# Designing a helical minibinder against a UPF0235 protein

A tyrosine, the only one in the chain, lies between two aspartates on a surface of the UPF0235 protein ENS97_04660 from Limisphaerales. A glutamate extends this acidic patch, and an arginine-bearing loop and the C-terminal helix complete the site. The binder addressing it has 81 residues and three helices. All structures and binding effects described here come from prediction, and none has been measured.

Target sequence: MRPTGQASKSQPPLPPFIHSHPEGVLLNIKVQPRASRCGIDGVLGEELKIRVTAPPVDSAANQAVVELLSDYLDCPKNALAILRGQTAKHKVILVRGHSVSEVWNHLKAVL

Starting binder: SGDTPEERRARARARRLIRWAQELAADLDDGSPRIRREARQMHHLLLKGLRRARRVESYSPEEVARMRRFNRMLRRYLREQ

Backbone model:
Amino acid sequence: MRPTGQASKSQPPLPPFIHSHPEGVLLNIKVQPRASRCGIDGVLGEELKIRVTAPPVDSAANQAVVELLSDYLDCPKNALAILRGQTAKHKVILVRGHSVSEVWNHLKAVL
Amino acid sequence: SGDTPEERRARARARRLIRWAQELAADLDDGSPRIRREARQMHHLLLKGLRRARRVESYSPEEVARMRRFNRMLRRYLREQ
Repeated sequence: MRPTGQASKSQPPLPPFIHSHPEGVLLNIKVQPRASRCGIDGVLGEELKIRVTAPPVDSAANQAVVELLSDYLDCPKNALAILRGQTAKHKVILVRGHSVSEVWNHLKAVL
Repeated sequence: SGDTPEERRARARARRLIRWAQELAADLDDGSPRIRREARQMHHLLLKGLRRARRVESYSPEEVARMRRFNRMLRRYLREQ
């Protein structure tokens, strides 16, 4: 996607899936369950698409998401919370105690 | 003498990365864009794991050696693509 209207600033615009939050950073993600390997697939619309091997049910997929993000963001699992979408593929994740630039630096290295 | 929570987390991450890298290695001859993306991501994660291993003195030398071998393999694959 090409930047529009906001590209006049000295920094590239942040992708649409990442937002600042008083407690840290919000990530809008879409989860693809039952994948052969876990990983980050890229940006799809306004969401970060991620793959997990866990089935699409309840706590197994959620645990896989938290574990994957903990590894990719190099943060402890207890810094991660699922704020929305506990039972849905579209989830909002809070990354506590980290800045947008810190989280974005980790993610852009793998996108 | 037990490990700190950070040390336990680092070793668990290393074991996961080694397992994932071994599984990915079986598919590297595919050469598809998806496999290349997975290789780039695994290479990045292995580099982070190796940096953490330098800070955690109780790391298994065997695990560090395996991470290094997978990292070299993935770096070579990515250069050839």

Each design edits the template, meaning the best binder so far. Edits always refer to binder residues.

## 1. E38A and L45V

On the binder's second helix, E38 forms a salt bridge with target R37, and L45 rests against target Y72. Shortening both is predicted to destabilize the complex severely. No reliable pose emerges. Losing the charge pair, the hydrophobic contact or both may be responsible.

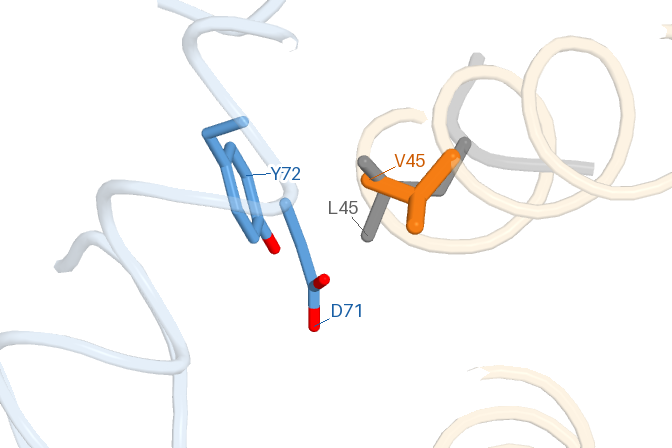
L45V beside target D71 and Y72, with the old side chain gray, the new one orange and target residues blue. Dashes in these pictures mark polar contacts in a single prediction; the text follows the consensus of the predictions, so the two can differ.

## 2. W20R and E38A

W20, on the first helix, lies against target C38, while E38 pairs with target R37. With these edits, the complex is expected to form far less readily. The binder again cannot be placed with confidence. E38A is common to both designs so far, which casts suspicion on it without isolating it.

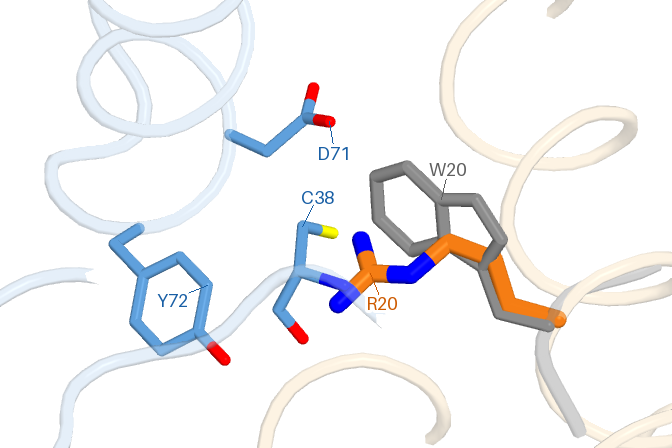
W20R, laid onto the earlier pose, near target C38, D71 and Y72.

## 3. T4S and Q41E

T4 is a loop residue with no lasting target contact. Q41, on the second helix, hydrogen-bonds to target Y72 and the backbones of I40 and V110, and packs against all of them. Predicted affinity falls far below the template's, and the pose is uncertain. Q41E is the likelier cause, since glutamate cannot donate hydrogen bonds as an amide does.

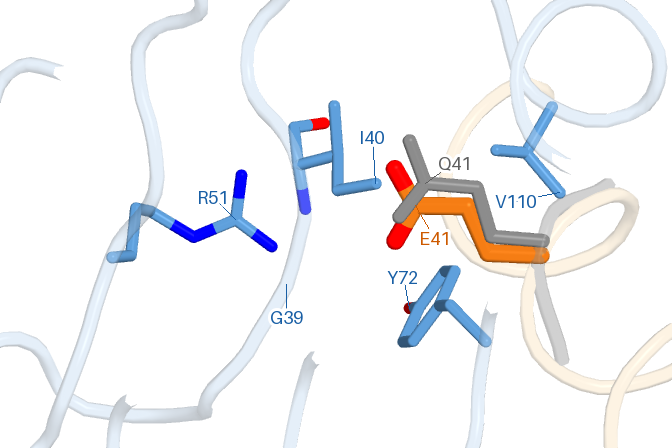
Q41E among target G39, I40, R51, Y72 and V110.

## 4. K48M

K48, on the second helix, hydrogen-bonds to target H106 and the backbone of Y72. With methionine in its place, the target is predicted to be held more tightly. M48 gives up those bonds and packs against Y72. A flexible nonpolar chain plausibly suits this spot because it covers the tyrosine without the cost of stripping water from a charge. This design becomes the template.

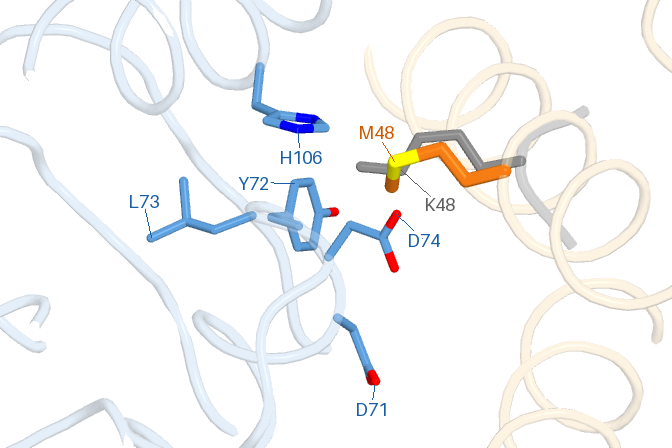
K48M beside target D71, Y72, L73, D74 and H106.

## 5. W20R, E23D, S60A and E80R

On the first helix, W20 touches target C38 and E23 only grazes target R37. S60, in a loop, and E80, on the third helix, make no steady contact. Together the edits are predicted to yield a better binder, and all are carried forward.

R20 forms a salt bridge with target D71, and D23 forms one with target R37. Binder R13 gains hydrogen bonds to target S70 and the C75 backbone. Better charge matching is the likely explanation, though no single edit can claim it. W20R is evidently tolerated here, which adds to the suspicion of E38A.

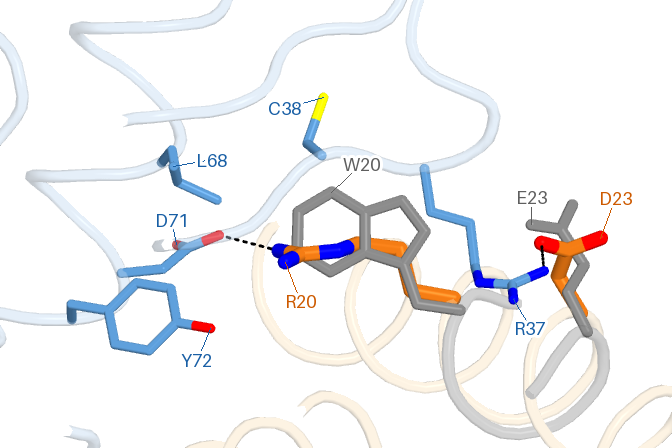
W20R and E23D with target R37, C38, L68, D71 and Y72.

## 6. V56L

V56, on the second helix, has no regular contact with the target. According to the prediction, the variant binds about as well as the template, which is retained. L56 also stays clear of the target. Some contacts shift elsewhere, including the loss of binder R13's newly gained hydrogen bonds, with no evident net effect.

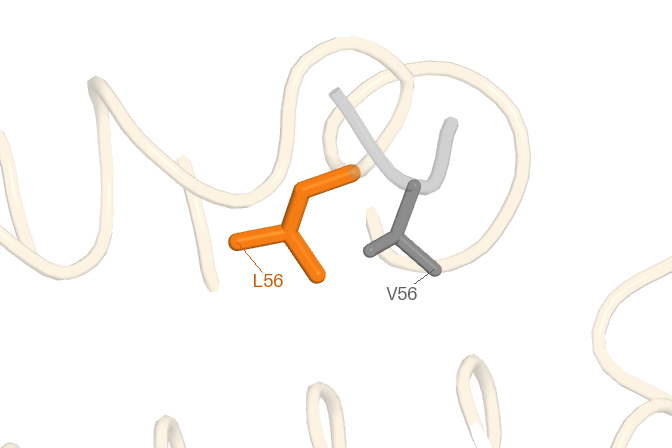
V56L, with the old binder laid onto the new pose and no target residue close enough to draw.

## 7. R20W, D23E, M48K and A60S

These edits restore starting residues. In the template, R20 pairs with target D71, D23 pairs with target R37, M48 now leans on target D74, and A60 is out of contact. The reversal is predicted to destabilize the complex. W20 packs on target C38 and D71, E23 scarcely reaches R37, and K48 recovers its hydrogen bonds. These apparently do not make up for the lost salt bridges and methionine packing.

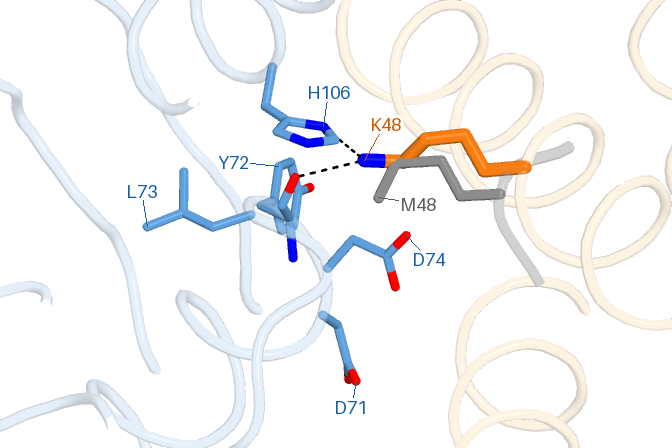
M48K beside target D71, Y72, L73, D74 and H106.

## 8. S58A, R69E and R72E

S58 lies in a binder loop and R69 and R72 on its third helix, none in steady contact with the target. The complex is expected to form about as readily as before, and the edits are not kept. The new residues make no contacts either, suggesting that charge matters little at these two helical positions.

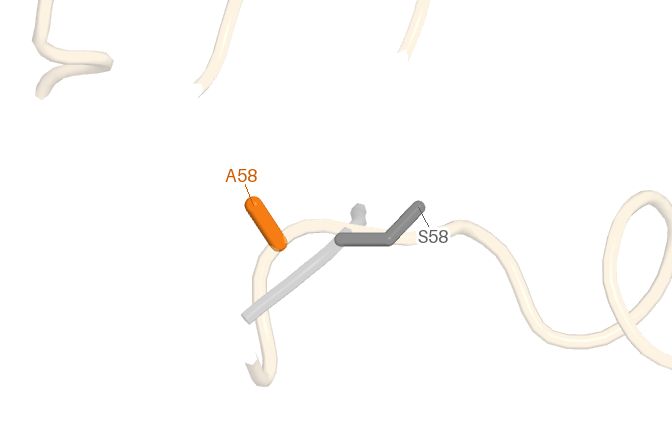
S58A, with no target residue close enough to draw.

## 9. G31P, N71A and R75E

G31 sits in the loop between the binder's first two helices, and N71 and R75 on its third. None engages the target. Predicted affinity improves, and this design becomes the template.

The new residues remain outside the interface. Binder R20 gains packing on target C38, R13 loses packing on D71, and R16 approaches the like-charged K77. These shifts do not explain the gain. Proline may stiffen the loop and alanine may steady the helix, but both ideas are conjecture.

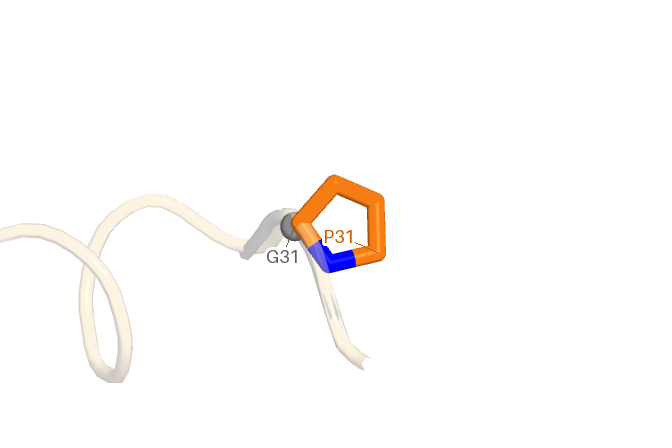
G31P, with no target residue close enough to draw.

## 10. R20N, D23W, R34D and M48Q

R20 contacts target C38 and D71, D23 pairs with target R37, and M48 touches target D74. R34, on the second helix, lies near the like-charged target R37 and R51. Should these edits be adopted, the target is predicted to be held far more weakly. No dependable pose is found. Any relief of repulsion at position 34 is presumably outweighed by the lost salt bridges and packing.

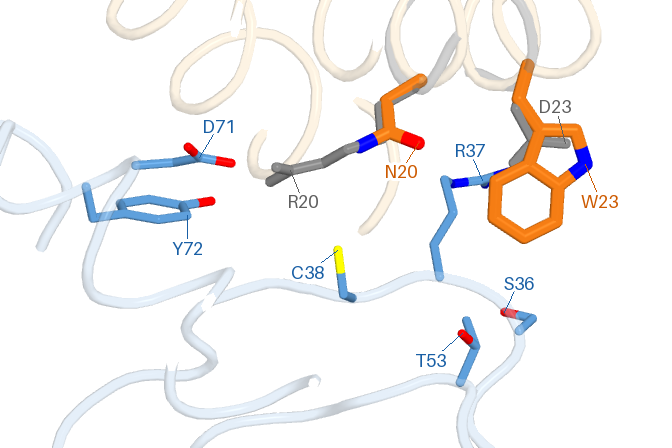
D23W and R20N, laid onto the earlier pose, near target S36, R37, C38, T53, D71 and Y72.

## 11. R20W, D23E, P31G and M48K

This reversal covers the salt-bridging R20 and D23, M48 against target D74, and the noncontacting P31. It is predicted to leave a poorer binder. W20 and E23 still touch the target but form no salt bridges, and binder R13 loses its hydrogen bonds to target S70 and C75. K48 bonds again to target Y72 and H106, seemingly without compensating.

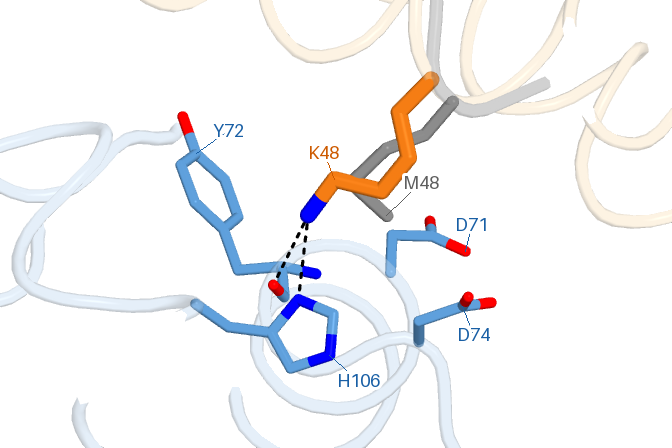
M48K near target D71, Y72, D74 and H106.

## 12. R20W, D23E, M48K and A71N

The same interface residues, facing target D71, R37 and D74, revert along with the noncontacting A71, while P31 stays. In the prediction, this variant binds worse than the template. W20 settles against target L68 and D71, E23 touches R37 without pairing, and K48 resumes its hydrogen bonds. The decline recurs whichever outlying residue accompanies them, which points to positions 20, 23 and 48 as a group.

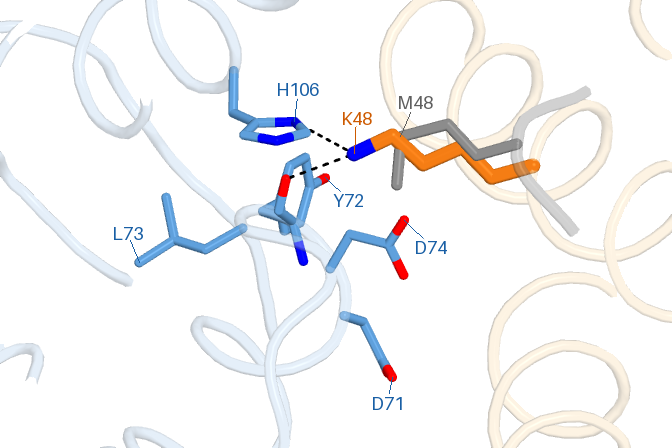
M48K with target D71, Y72, L73, D74 and H106.

## 13. R13E and R16K

Both arginines lie on the first helix. R13 forms salt bridges with target D71 and D74 and hydrogen-bonds to S70 and the C75 backbone, while R16 pairs with target E67 and D71. The edits are predicted to destabilize the complex greatly, leaving no credible pose. Glutamate probably repels the acidic patch, and lysine may span its carboxylates less well than arginine does.

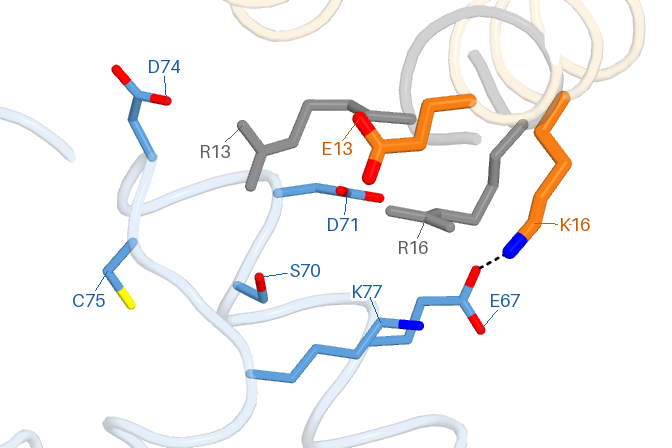
R13E and R16K facing target E67, S70, D71, D74, C75 and K77.

## 14. L17F, Q41E and M48F

L17, on the first helix, just brushes target D71. Q41 bonds to target I40, Y72 and V110, and M48 rests on target D74. The edited complex is expected to form much less readily.

F17 packs on target D71, and F48 on D74 and H106. E41 gains a salt bridge with target R51 but loses V110, while binder R13 loses its salt bridge with D71 and its hydrogen bonds. The aromatic rings may crowd the interface, and glutamate again appears a poor substitute for the amide, although neither effect is isolated.

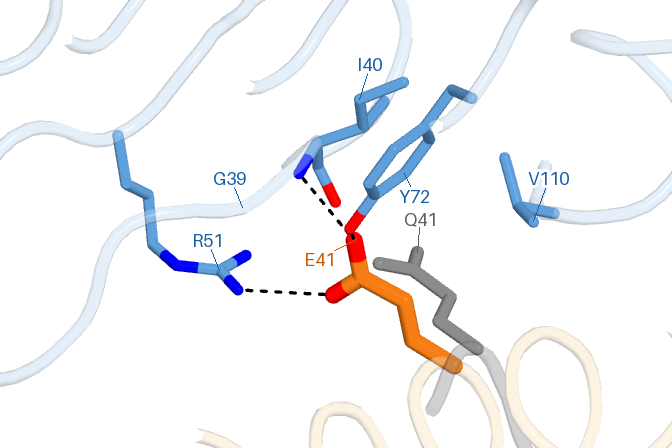
Q41E with target G39, I40, R51, Y72 and V110.

## 15. L24Y, H44K and M48H

L24, on the first helix, makes marginal contact with target R37. On the second, H44 packs on target V110 and M48 on target D74. Predicted affinity declines steeply. Y24 packs on R37, K44 adds a hydrogen bond to the target's L111 backbone, and H48 turns toward target H106 and A109. Meanwhile binder R16 loses target E67, so the new contacts may come at the expense of the acidic patch.

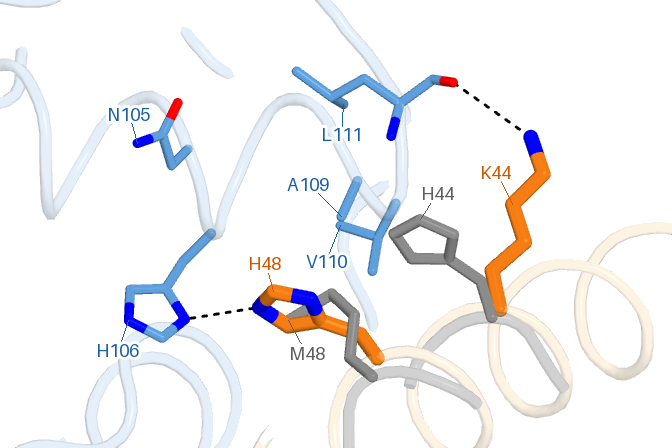
M48H and H44K, with the old binder laid onto the new pose, near target N105, H106, A109, V110 and L111.

## 16. R13G and R16W

R13 and R16 together engage target E67, D71 and D74. With these replacements, the target is predicted to be held much more weakly, and the binder's position becomes uncertain. No negative charge is introduced this time, so losing the arginines may be damaging in itself, though glycine could also loosen the helix.

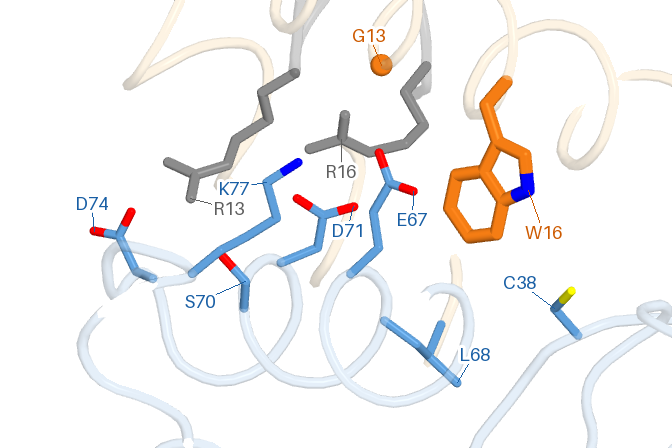
R16W and R13G near target C38, E67, L68, S70, D71, D74 and K77.

## 17. S58A

The loop residue S58, which has no stable target contact, is now edited alone. The binder is predicted to be essentially unchanged in strength, and the template stands. A58 makes no contact either, and binder R13's added packing on target D71 brings no clear benefit.

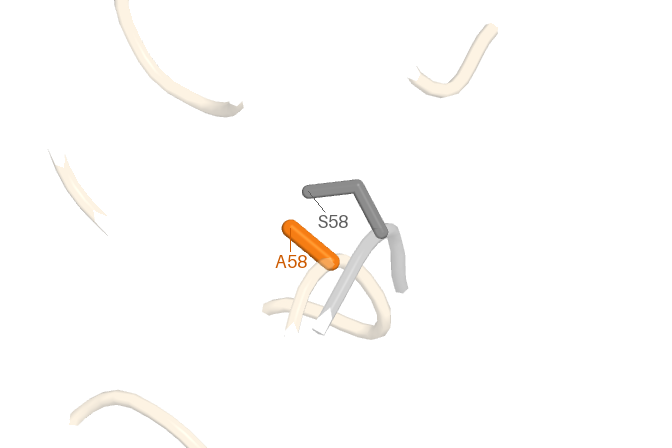
S58A alone, with no target residue near enough to draw.

## 18. R16Q, R20Y and R52E

R16 pairs with target E67 and D71, R20 also pairs with D71, and R52, on the second helix, lightly touches target D74. According to the prediction, the variant binds far worse. It adopts a different pose, with Q16 on target H19, E52 on P22, and Y20 against L26, N28 and V92. Stripping positive charge from this face probably removes its preference for the acidic patch.

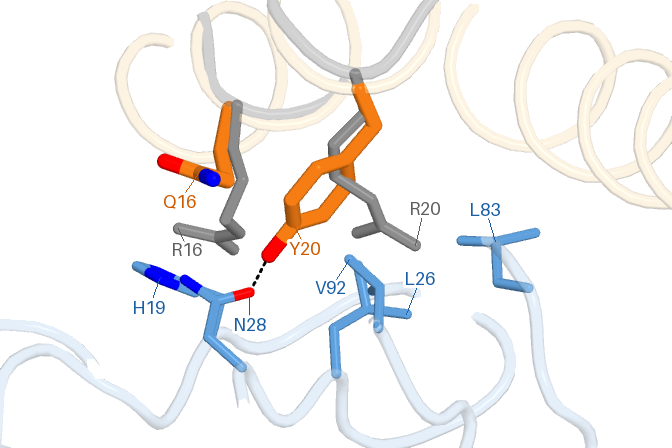
R20Y and R16Q, with the old binder laid onto the new pose, near target H19, L26, N28, L83 and V92.

## 19. I35F and Y59V

I35, on the second helix, skims target R37, and the loop residue Y59 makes no steady contact. The pair is predicted to stabilize the complex and is kept. F35 likewise only skims R37, and V59 stays out of contact. However, binder R34 moves away from target R37 and gains a salt bridge with target D41 and packing on R51, while binder R13 packs on D71. The benefit may therefore be indirect, and it cannot be assigned to either edit.

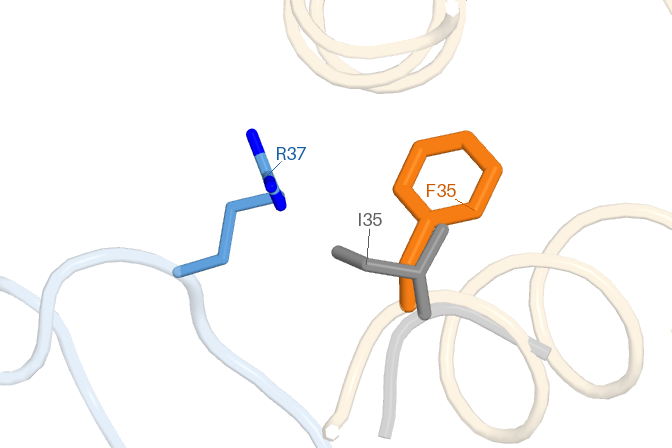
I35F beside target R37.

## The final binder

Design 19 is the best overall. It has a confidently modelled interface and is predicted to bind far better than the starting binder. It carries W20R, E23D, G31P, I35F, K48M, Y59V, S60A, N71A, R75E and E80R.

Final sequence: SGDTPEERRARARARRLIRRAQDLAADLDDPSPRFRREARQMHHLLLMGLRRARRVESVAPEEVARMRRFARMLERYLRRQ

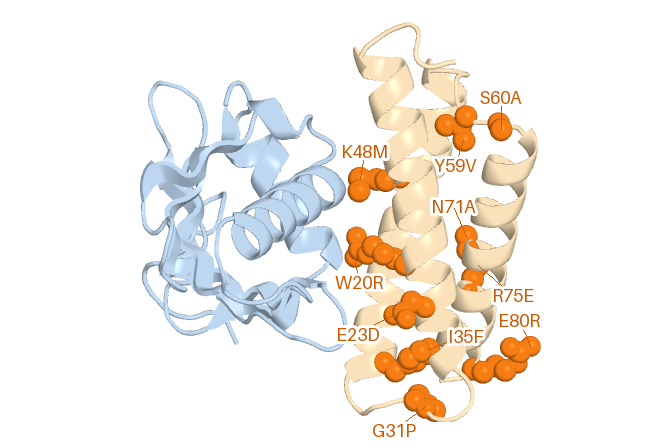
The final complex, with the target pale blue, the binder pale orange and side chains that differ from the start as orange spheres.

## What the target asks of a binder

The predictions favor a binder whose charges mirror the site. Arginines at binder positions 13, 16 and 20, supported by R52, meet target E67, D71 and D74. Carboxylates at binder positions 23, 27 and 38 surround target R37, with aspartate favored at 23 in the combinations tried. Nearby, binder R34 and R37 pair with target D41.

Between these charged regions, the models favor a neutral amide at binder position 41, bonding to target Y72 and the I40 and V110 backbones. Leucine at 45 and methionine at 48 cover Y72, and binder H44 rests on target V110. The evidence for methionine is the most direct, because that edit was made alone.

The predictions discourage removing arginines that face the acidic patch, shortening binder E38 or L45, placing a charge at 41, and using polar or aromatic residues at 48, although most of these warnings rest on combined edits. Conservative changes at 56 and 58 appear neutral, while other changes outside the interface can help for reasons the contacts leave unclear.